The target was an AAA-ATPase-like domain-containing protein from Bacillota. The site in question was a patch of helices and adjoining loops, where acidic and basic side chains lay among leucines and methionines.

The target sequence was: MSRRLPAHGVLAEFFDVTKDSRDIFKDTAIMQTEYARDINSYPTIFLSFADAKGDKDNIVMQMKLQLLKEYKKNEQVLEHIDRFEKPGFDLVMDGMSHLQDGSLQAVVNAISFLMTKCHQYYGKRVMLFIDE

The starting binder was an antibody Fv: VH: QVQLVQSGAEVKKPGASVKVSCKASGYTFDYFLIHWVRQAPGQGLEWMGRIKYDDGDTKYAPRLQDRVTMTRDTSTSTVYMELSSLRSEDTAVYYCARSKYVSIHYWGQGTTVTVSS VL: DVVMTQSPLSLPVTLGQPASISCKSSQSDENGYLIFALNWFQQRPGQSPRRLIYWASNRASGVPDRFSGSGSGTDFTLKISRVEAEDVGVYYCMQTLQLPLTFGQGTRLEIK

Predicted structure:
């Protein structure tokens, strides 16, 4: 049971193209709007600062861990990385792998790379949800 | 190509301090973390702490934080670990290691520190 | 501190036979993050440790494919499908999710 369902988390679940959540939303108000046709129709990335605690290094680690889960969720998008993209992909994965280094640049690079690959794969811009 | 070369073995009495060096060669292009890990005779591995090479930021294992100091000298591509108030249980091989990905990847050859009265 | 518990601590194996080493974390993993922070190392006699597995299941560069890692939650396994003479040594799991970083006690693999 969730202590809290932030608005961005609910919206991310609604739009997320990797999910099938029609049963969860069938009786909700959003299904009575024009947005009903957009259910499960967009690539999404959801990041939350709600549980961020400690110093900058810990906050960065939490963001990297959340991004690693997003990369796993979108692994089908990453199947076709050509030879010109490979060095950039390797750099991104290396940066996320250093969980304890406090590198915010690694987080930014990882978000950008995944957004680009998702956009290429689905033909739609990625919805980025950030919950505080 | 990456080599971490550590200073030589040391013998110390209880209460003394030891300072072990770790010099990077063959590759210093990227900023990285240098970890220190020790291994008592016949025992497992114990993480002591790490230093960020680019800015000198440190994190220490709580058990050792009152006695350990890690520093670096960017002009010589060298990091140092100093352990004070030595005890016989500090007898160990001390390794420096550079992390790559989520794990420690490149290791120095080890420095034996023996603490005996 | 997070305790990583390995079993067995001593593992005699016949050449060519499989080997399996367990590693369990003392800390619950509600968010499923430990899989991204679980590592395996090999220390051959007289040598420094070397990395075998990262992210619980990804082989490091140069590691033969007879080594495999698996697991989820707090329970992880390193397997060697066919033990070779060069595999003699001590194997450690390590977690990088929480400070201080902690290793398992080590599993000594020997040819019997």
């Amino acid at each position: 049971m969730s202590r809290r369902l932030p608005a961005h988390g609910v919206l991310a679940e609604f739009f997320d193209v990797t999910k099938d959540s029609r049963d969860i939303f069938k009786d909700t108000a959003i299904m009575q709007t024009e947005y009903a046709r957009d259910i499960n129709s967009y690539p999404t990335i959801f990041l939350s600062f709600a549980d961020a605690k400690g110093d900058k290094d810990n906050i960065v680690m939490q963001m990297k861990l959340q991004l690693l889960k997003e990369y796993k969720k979108n692994e089908q998008v990453l199947e076709h990385i050509d030879r010109f993209e490979k060095p950039g992909f390797d750099l991104v994965m290396d940066g996320m792998s250093h969980l304890q280094d406090g590198s915010l640049q690694a987080v930014v690079n990882a978000i950008s790379f995944l957004m680009t690959k998702c956009h290429q794969y689905y033909g739609k811009r990625v919805m980025l949800f950030i919950d505080e | 190509q990456v080599q971490l070369v550590q200073s030589g073995a040391e013998v110390k009495k209880p209460g003394a301090s030891v300072k072990v060096s770790c010099k990077a060669s063959g590759y210093t292009f990227d900023y990285f973390l240098i970890h220190w890990v020790r291994q008592a005779p016949g025992q497992g591995l114990e993480w002591m702490g790490r230093i960020k090479y680019d800015d000198g930021d440190t994190k220490y294992a709580p058990r050792l934080q009152d006695r350990v100091t890690m520093t670096r000298d960017t002009s010589t591509s060298t990091v140092y670990m100093e352990l004070s108030s030595l005890r016989s249980e500090d007898t160990a091989v001390y390794y420096c290691a550079r992390s790559k990905y989520v794990s420690i990847h490149y290791w120095g050859q080890g420095t034996t520190v023996t603490v005996s009265s | 501190d997070v305790v990583m518990t390995q079993s067995p601590l001593s593992l005699p194996v016949t050449l060519g036979q499989p080997a399996s080493i367990s590693c369990k974390s003392s800390q619950s993993d509600e968010n499923g993050y430990l899989i991204f922070a679980l590592n395996w190392f090999q220390q051959r006699p007289g040598q420094s440790p070397r990395r075998l597995i990262y992210w619980a299941s990804n082989r490091a560069s140069g590691v033969p494919d007879r080594f495999s890692g698996s697991g989820s939650g707090t329970d992880f396994t390193l397997k060697i499908s066919r033990v070779e003479a060069e595999d003699v040594g001590v194997y450690y799991c390590m977690q990088t999710l929480q400070l201080p970083l902690t290793f398992g006690q080590g599993t000594r693999l020997e040819i019997k």

Nothing here was measured; every structure and every effect was predicted. Numbering ran sequentially along each chain, with binder residues marked VH or VL and unmarked residues belonging to the target. Each variant was made from the best design so far, called the reference.

The first variant swapped VH Lys100 to Arg and VH Ile104 to Ala, both in CDR-H3. The starting Fv had no reliable placement, so their original contacts were unknown. The model suggested that the pair left affinity higher than before, and this became the reference. The arginine grazed Asp94 and the alanine found no lasting partner, which hardly explained the gain.

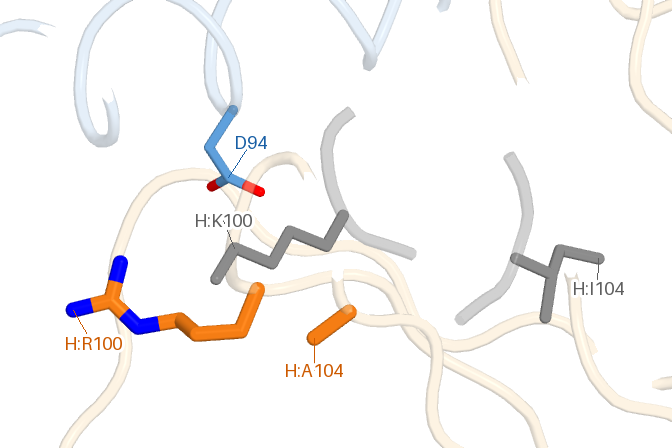
VH Lys100 to Arg and VH Ile104 to Ala near Asp94, with the old binder overlaid on the new pose, old side chains gray, new ones orange and target residues blue. Dashes in these pictures mark polar contacts in a single prediction; the description keeps to bonds found in a majority of the models.

Next came VH Tyr101 to Val and, in CDR-L3, VL Leu99 to Tyr. The old residues had brushed Asp94 and rested on Gln100, respectively. Predicted affinity roughly matched the reference, which stayed. The valine packed on Asp94 with a backbone hydrogen bond, and the tyrosine kept Gln100. Losing the salt bridge from VH Lys59 to Asp55 may have offset any benefit.

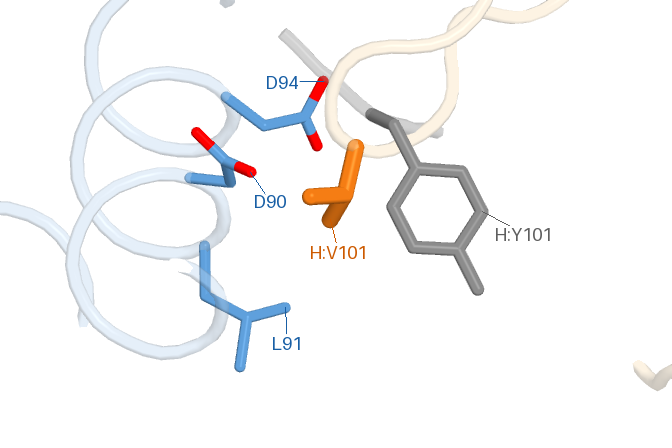
VH Tyr101 to Val, with Asp90, Leu91 and Asp94.

The third variant changed VH Arg100, only lightly touching Asp94, to Gly. From what the model said, this likely enhanced binding, and it was kept. Glycine merely skimmed Asp94 and His98, so the benefit perhaps came from giving the loop room or backbone freedom.

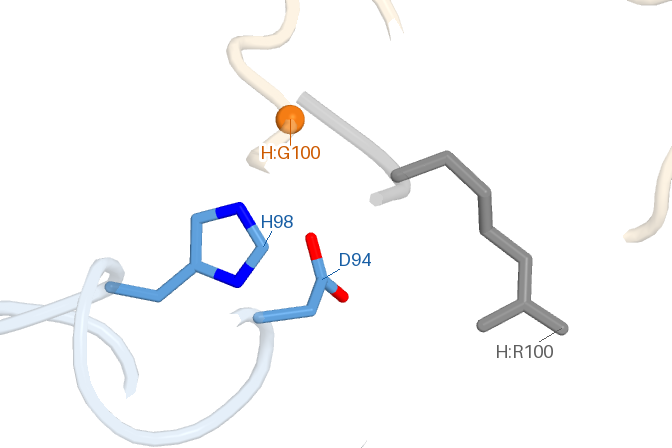
VH Arg100 to Gly, with Asp94 and His98.

Four swaps followed: VH Phe32 to Ser, VH Asp57 to Arg, VL Tyr33 to Met and VL Ala37 to Ile. The phenylalanine had grazed His98, the aspartate had sat near the target's own Asp57, the tyrosine had covered Leu65 and Lys69, and the alanine had brushed Leu99. The model put affinity far lower, and the set was dropped. The Fv could no longer be placed reliably, and no single swap could be blamed.

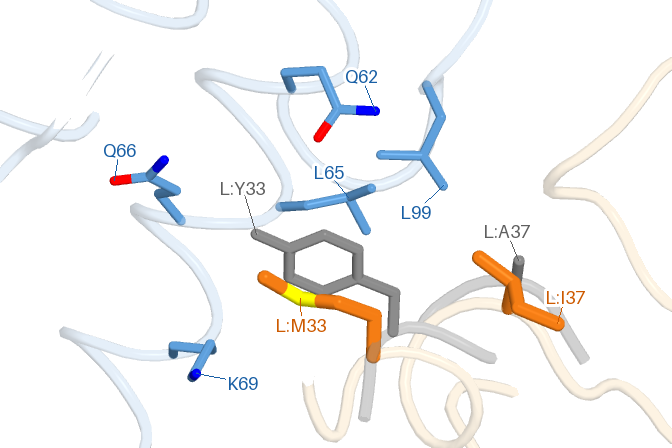
VL Tyr33 to Met and VL Ala37 to Ile, with Leu65, Lys69 and Leu99.

The fifth variant took VH Gly100 to Ser and VL Leu97 to Phe. The glycine had skimmed Asp94 and His98, while the leucine had lain against Leu65. Computed affinity fell sharply, so the reference stood. Serine hydrogen-bonded to Asp94, and phenylalanine kept Leu65 and added a backbone hydrogen bond to Gln100. But VH Lys52 lost its salt bridge to the target's Asp57, suggesting that the added bulk disturbed the wider fit.

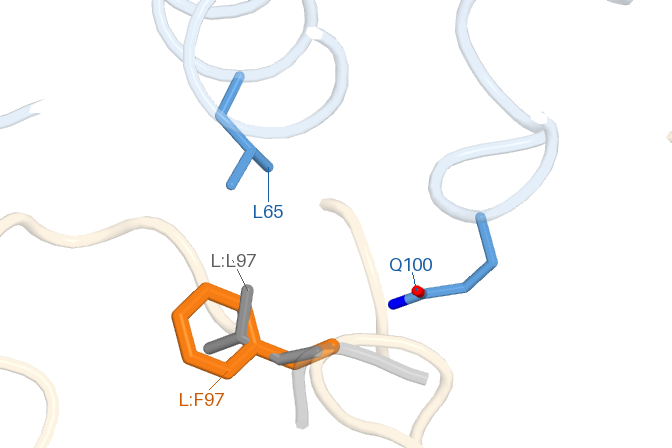
VL Leu97 to Phe, with Leu65 and Gln100.

Then came VH Tyr101 to His and, in CDR-L1, VL Phe36 to Leu. In this reference the tyrosine packed against Asp90, Met93 and Asp94, with a backbone hydrogen bond to Asp94, while the phenylalanine spanned Leu65, Leu68 and Lys69. By the model's account, the pair likely diminished binding, and neither was kept. Histidine only grazed the two aspartates and leucine lost Lys69, so thinner packing was a plausible cause.

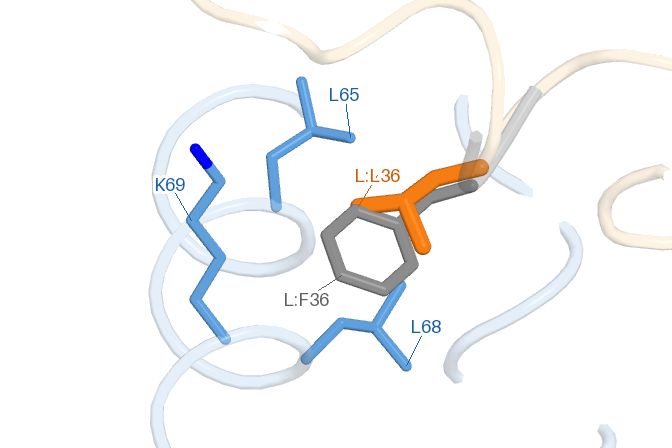
VL Phe36 to Leu, with Leu65, Leu68 and Lys69.

The seventh variant swapped VH Ser99 to Asp and VH Tyr101 to Arg. The serine had made a backbone hydrogen bond to His98, and the tyrosine had covered Asp90, Met93 and Asp94. The model suggested higher affinity, and both were carried forward. The aspartate packed against His98 and hydrogen-bonded to it. Arginine made little contact with Asp94, though its positive charge may have suited that acidic stretch.

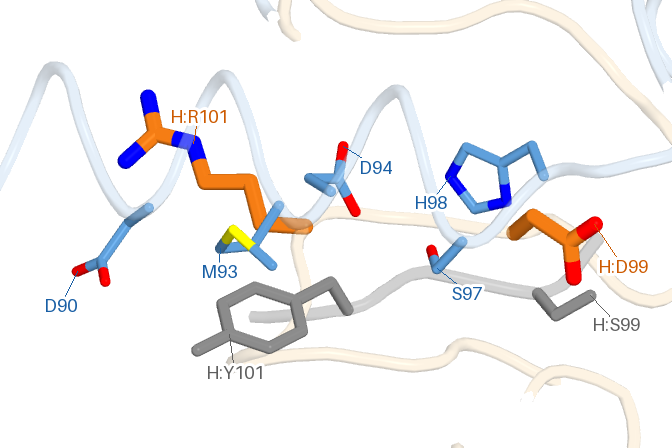
VH Tyr101 to Arg and VH Ser99 to Asp, with Asp90, Met93, Asp94 and His98.

A single swap followed, VH Val102 to Tyr, where valine had made a backbone hydrogen bond to Asp94. Predicted affinity was about level, so valine stayed. Tyrosine preserved the bond, which needs no particular side chain, and added packing on Asp90 that apparently counted for little.

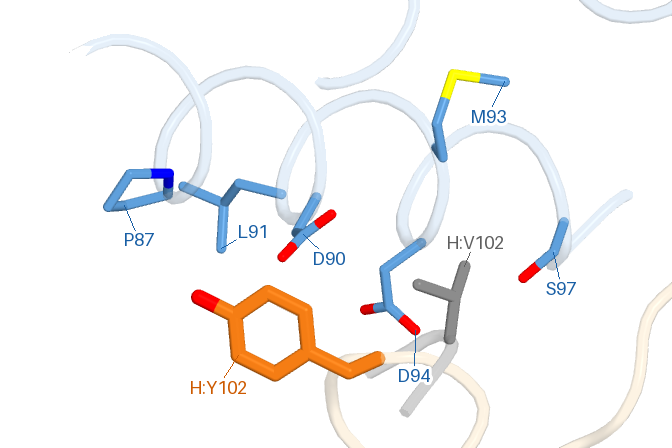
VH Val102 to Tyr, with Asp90, Met93 and Asp94.

The ninth variant combined VH Tyr31 to Asp, VH Asp99 to Asn, VH Ser103 to Gly and VL Ile35 to Glu. The tyrosine and serine had lacked stable contacts, the aspartate had held His98, and the isoleucine had brushed Lys72. According to the model, these likely enhanced binding, and the variant became the reference.

VL Glu35 now formed a salt bridge with Lys72. VH Asp31 packed on His98, albeit near the like-charged Asp101; VH Asn99 kept the His98 packing without the hydrogen bond; and VH Gly103 grazed Asp94. The new charge pair was an attractive explanation, but it was never tested alone.

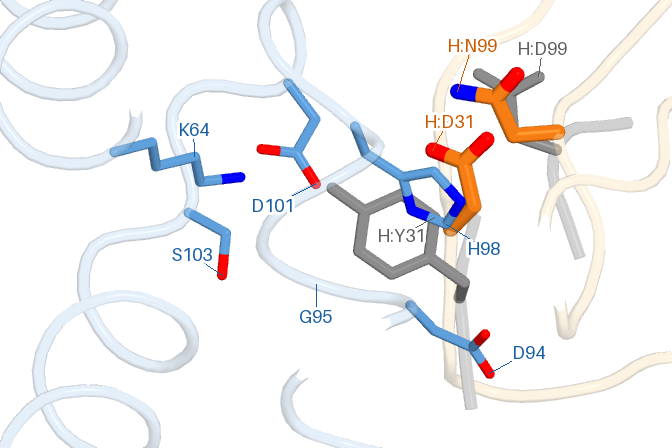
VH Tyr31 to Asp and VH Asp99 to Asn, with Asp94, His98 and Asp101.

Next were VH Asp31 to Tyr, VH Ile34 to Met, VH Gly100 to Ala and VL Phe36 to Leu. The aspartate had rested on His98, the isoleucine had no regular partner, the glycine had skimmed His98, and the phenylalanine had spanned Leu65, Leu68 and Lys69. The model suggested lower affinity, and the reference held. Tyrosine and methionine made no stable contact, alanine gained a backbone hydrogen bond to His98, and leucine kept the ring's partners. Lost His98 packing, a stiffer loop or the missing ring could each have contributed.

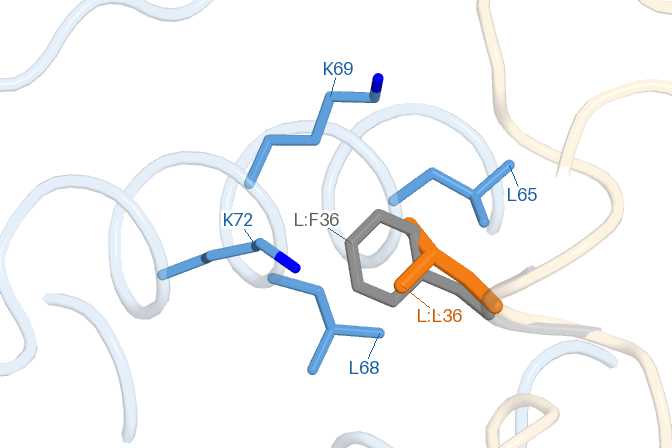
VL Phe36 to Leu, with Leu65, Leu68, Lys69 and Lys72.

The eleventh variant carried VH Gly100 to Thr, VH Val102 to Arg, VL Ala37 to Ile and, in CDR-L2, VL Trp55 to Gln. The first three had grazed His98, hydrogen-bonded to Asp94 and brushed Leu99, respectively, while the tryptophan had covered Leu68, Met93, Met96 and Ser97. Computed affinity decreased, and the swaps were discarded.

Threonine made a backbone hydrogen bond to His98, arginine kept the one to Asp94, and isoleucine packed on Leu99. Glutamine, however, scarcely reached Leu68 and Ser97, and both VL Phe36 and VL Leu97 came off Leu65. The lost hydrophobic burial probably outweighed the gains.

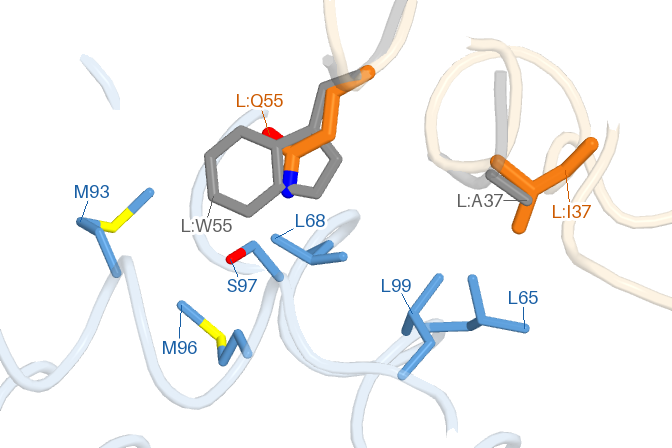
VL Trp55 to Gln and VL Ala37 to Ile, with Leu68, Met93, Met96, Ser97 and Leu99.

Then VL Phe36, lying across Leu65, Leu68 and Lys69, went to Val on its own. From what the model said, this likely diminished binding greatly, so phenylalanine stayed. Valine missed Leu65, and VL Asn31 lost its backbone hydrogen bond to Lys69. A short, branched side chain seemingly could neither span this surface nor support the surrounding loop.

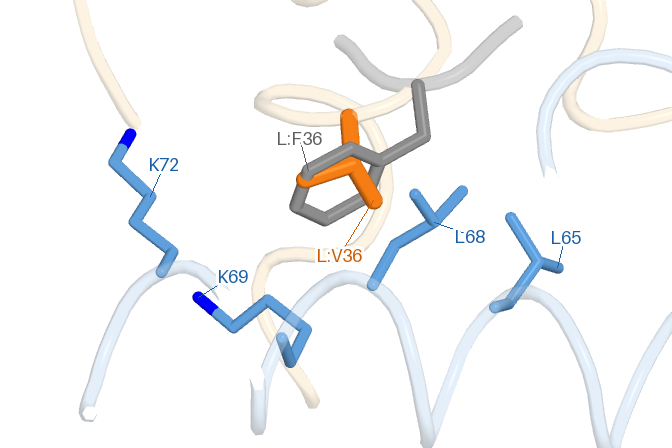
VL Phe36 to Val, with Leu65, Leu68 and Lys69.

The thirteenth variant paired VL Phe36 to Leu, on that same patch, with VL Ala37 to Val, where alanine had brushed Leu99. The model left affinity lower than before, and the reference was retained. Leucine kept the ring's partners, and valine grazed Leu65 and Leu99. Although VH Val102 gained Met93, VL Trp55 lost Met96 and VL Leu97 lost Leu65, hinting that neighbouring packing had loosened.

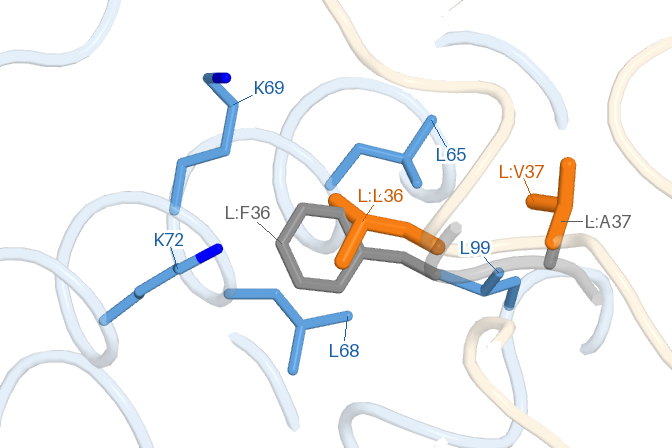
VL Phe36 to Leu and VL Ala37 to Val, with Leu65, Leu68, Lys69 and Leu99.

Another variant joined VH Leu33 to Glu, in CDR-H1, with VH Val102 to Tyr. The leucine had rested on Gln100 and Asp101, and the valine had its backbone bond to Asp94. Predicted affinity about matched the reference, which remained. Glutamate kept only Asp101, while tyrosine retained the bond and again reached Asp90. Elsewhere VH Arg101 gained Leu91 and VL Phe36 lost Leu65, so gains and losses may have cancelled.

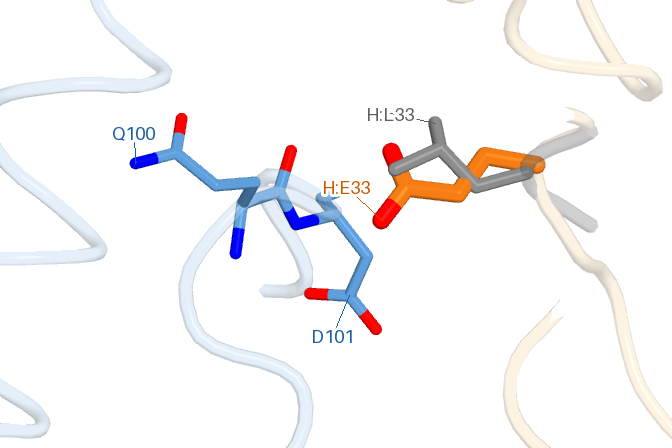
VH Leu33 to Glu, with Gln100 and Asp101.

The fifteenth variant swapped VH Val102 to Asn, VL Tyr33 to Val, VL Phe36 to Met and VL Ala37 to Tyr. The valine had bonded to Asp94, both rings had covered Leu65 and Lys69, phenylalanine had also reached Leu68, and alanine had brushed Leu99. The model indicated that binding likely weakened greatly, and the set was rejected.

Asparagine kept the backbone bond, but CDR-L1 changed partners. The new valine met Leu68, methionine shifted toward Met93 and Met96, and tyrosine packed among Leu65, Leu68, Ser97 and Leu99, hydrogen-bonding to the Met96 backbone. Meanwhile VL Glu35 lost its salt bridge, VL Asn31 its bond to Lys69, and VL Trp55 its packing on Leu68. The new contacts apparently could not repay those displaced.

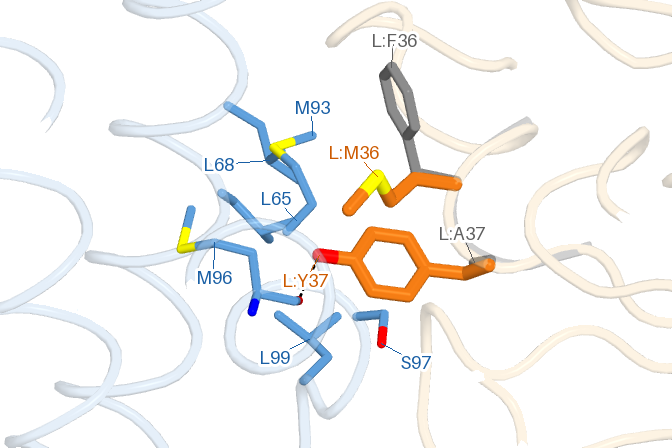
VL Phe36 to Met and VL Ala37 to Tyr, with Leu65, Leu68, Met93, Met96 and Leu99, and the old binder overlaid on the new pose.

The best design overall was therefore the ninth variant, predicted to bind far better than the start, with moderate confidence in its interface.

Its sequence was: VH: QVQLVQSGAEVKKPGASVKVSCKASGYTFDDFLIHWVRQAPGQGLEWMGRIKYDDGDTKYAPRLQDRVTMTRDTSTSTVYMELSSLRSEDTAVYYCARNGRVGAHYWGQGTTVTVSS VL: DVVMTQSPLSLPVTLGQPASISCKSSQSDENGYLEFALNWFQQRPGQSPRRLIYWASNRASGVPDRFSGSGSGTDFTLKISRVEAEDVGVYYCMQTLQLPLTFGQGTRLEIK

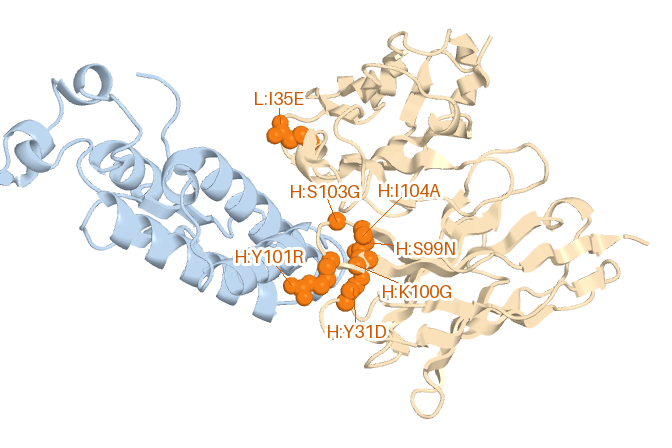
The whole final complex, with the target pale blue, the binder pale orange and side chains that differ from the start as orange spheres.

So what did this target want? The predictions favored aromatic cover for its hydrophobic helical surface: VL Tyr33 and VL Phe36 over Leu65 and Lys69, and VL Trp55 over Leu68, Met93 and Met96. Of these, only VL Phe36 was tested alone. Leucines extended the packing, with VL Leu97 on Met61 and Leu65, and VH Leu33, VL Leu99 and VL Leu101 around Gln100.

Around that core, the favored design offered complementary charges: VL Glu35 for Lys72, VH Arg101 for Asp94, VH Arg50 and VH Lys52 for the target's Asp57, and VH Lys59 for Asp55. It placed small polar residues at VH 31 and VH 99 against His98, and glycine at VH 100, while VH 102 bonded through the backbone and accepted valine or tyrosine. The predictions argued against shrinking the VL aromatics and, less cleanly, against enlarging VH Gly100 or VL Ala37. Above all, they discouraged buying a new contact at the cost of established packing or a salt bridge.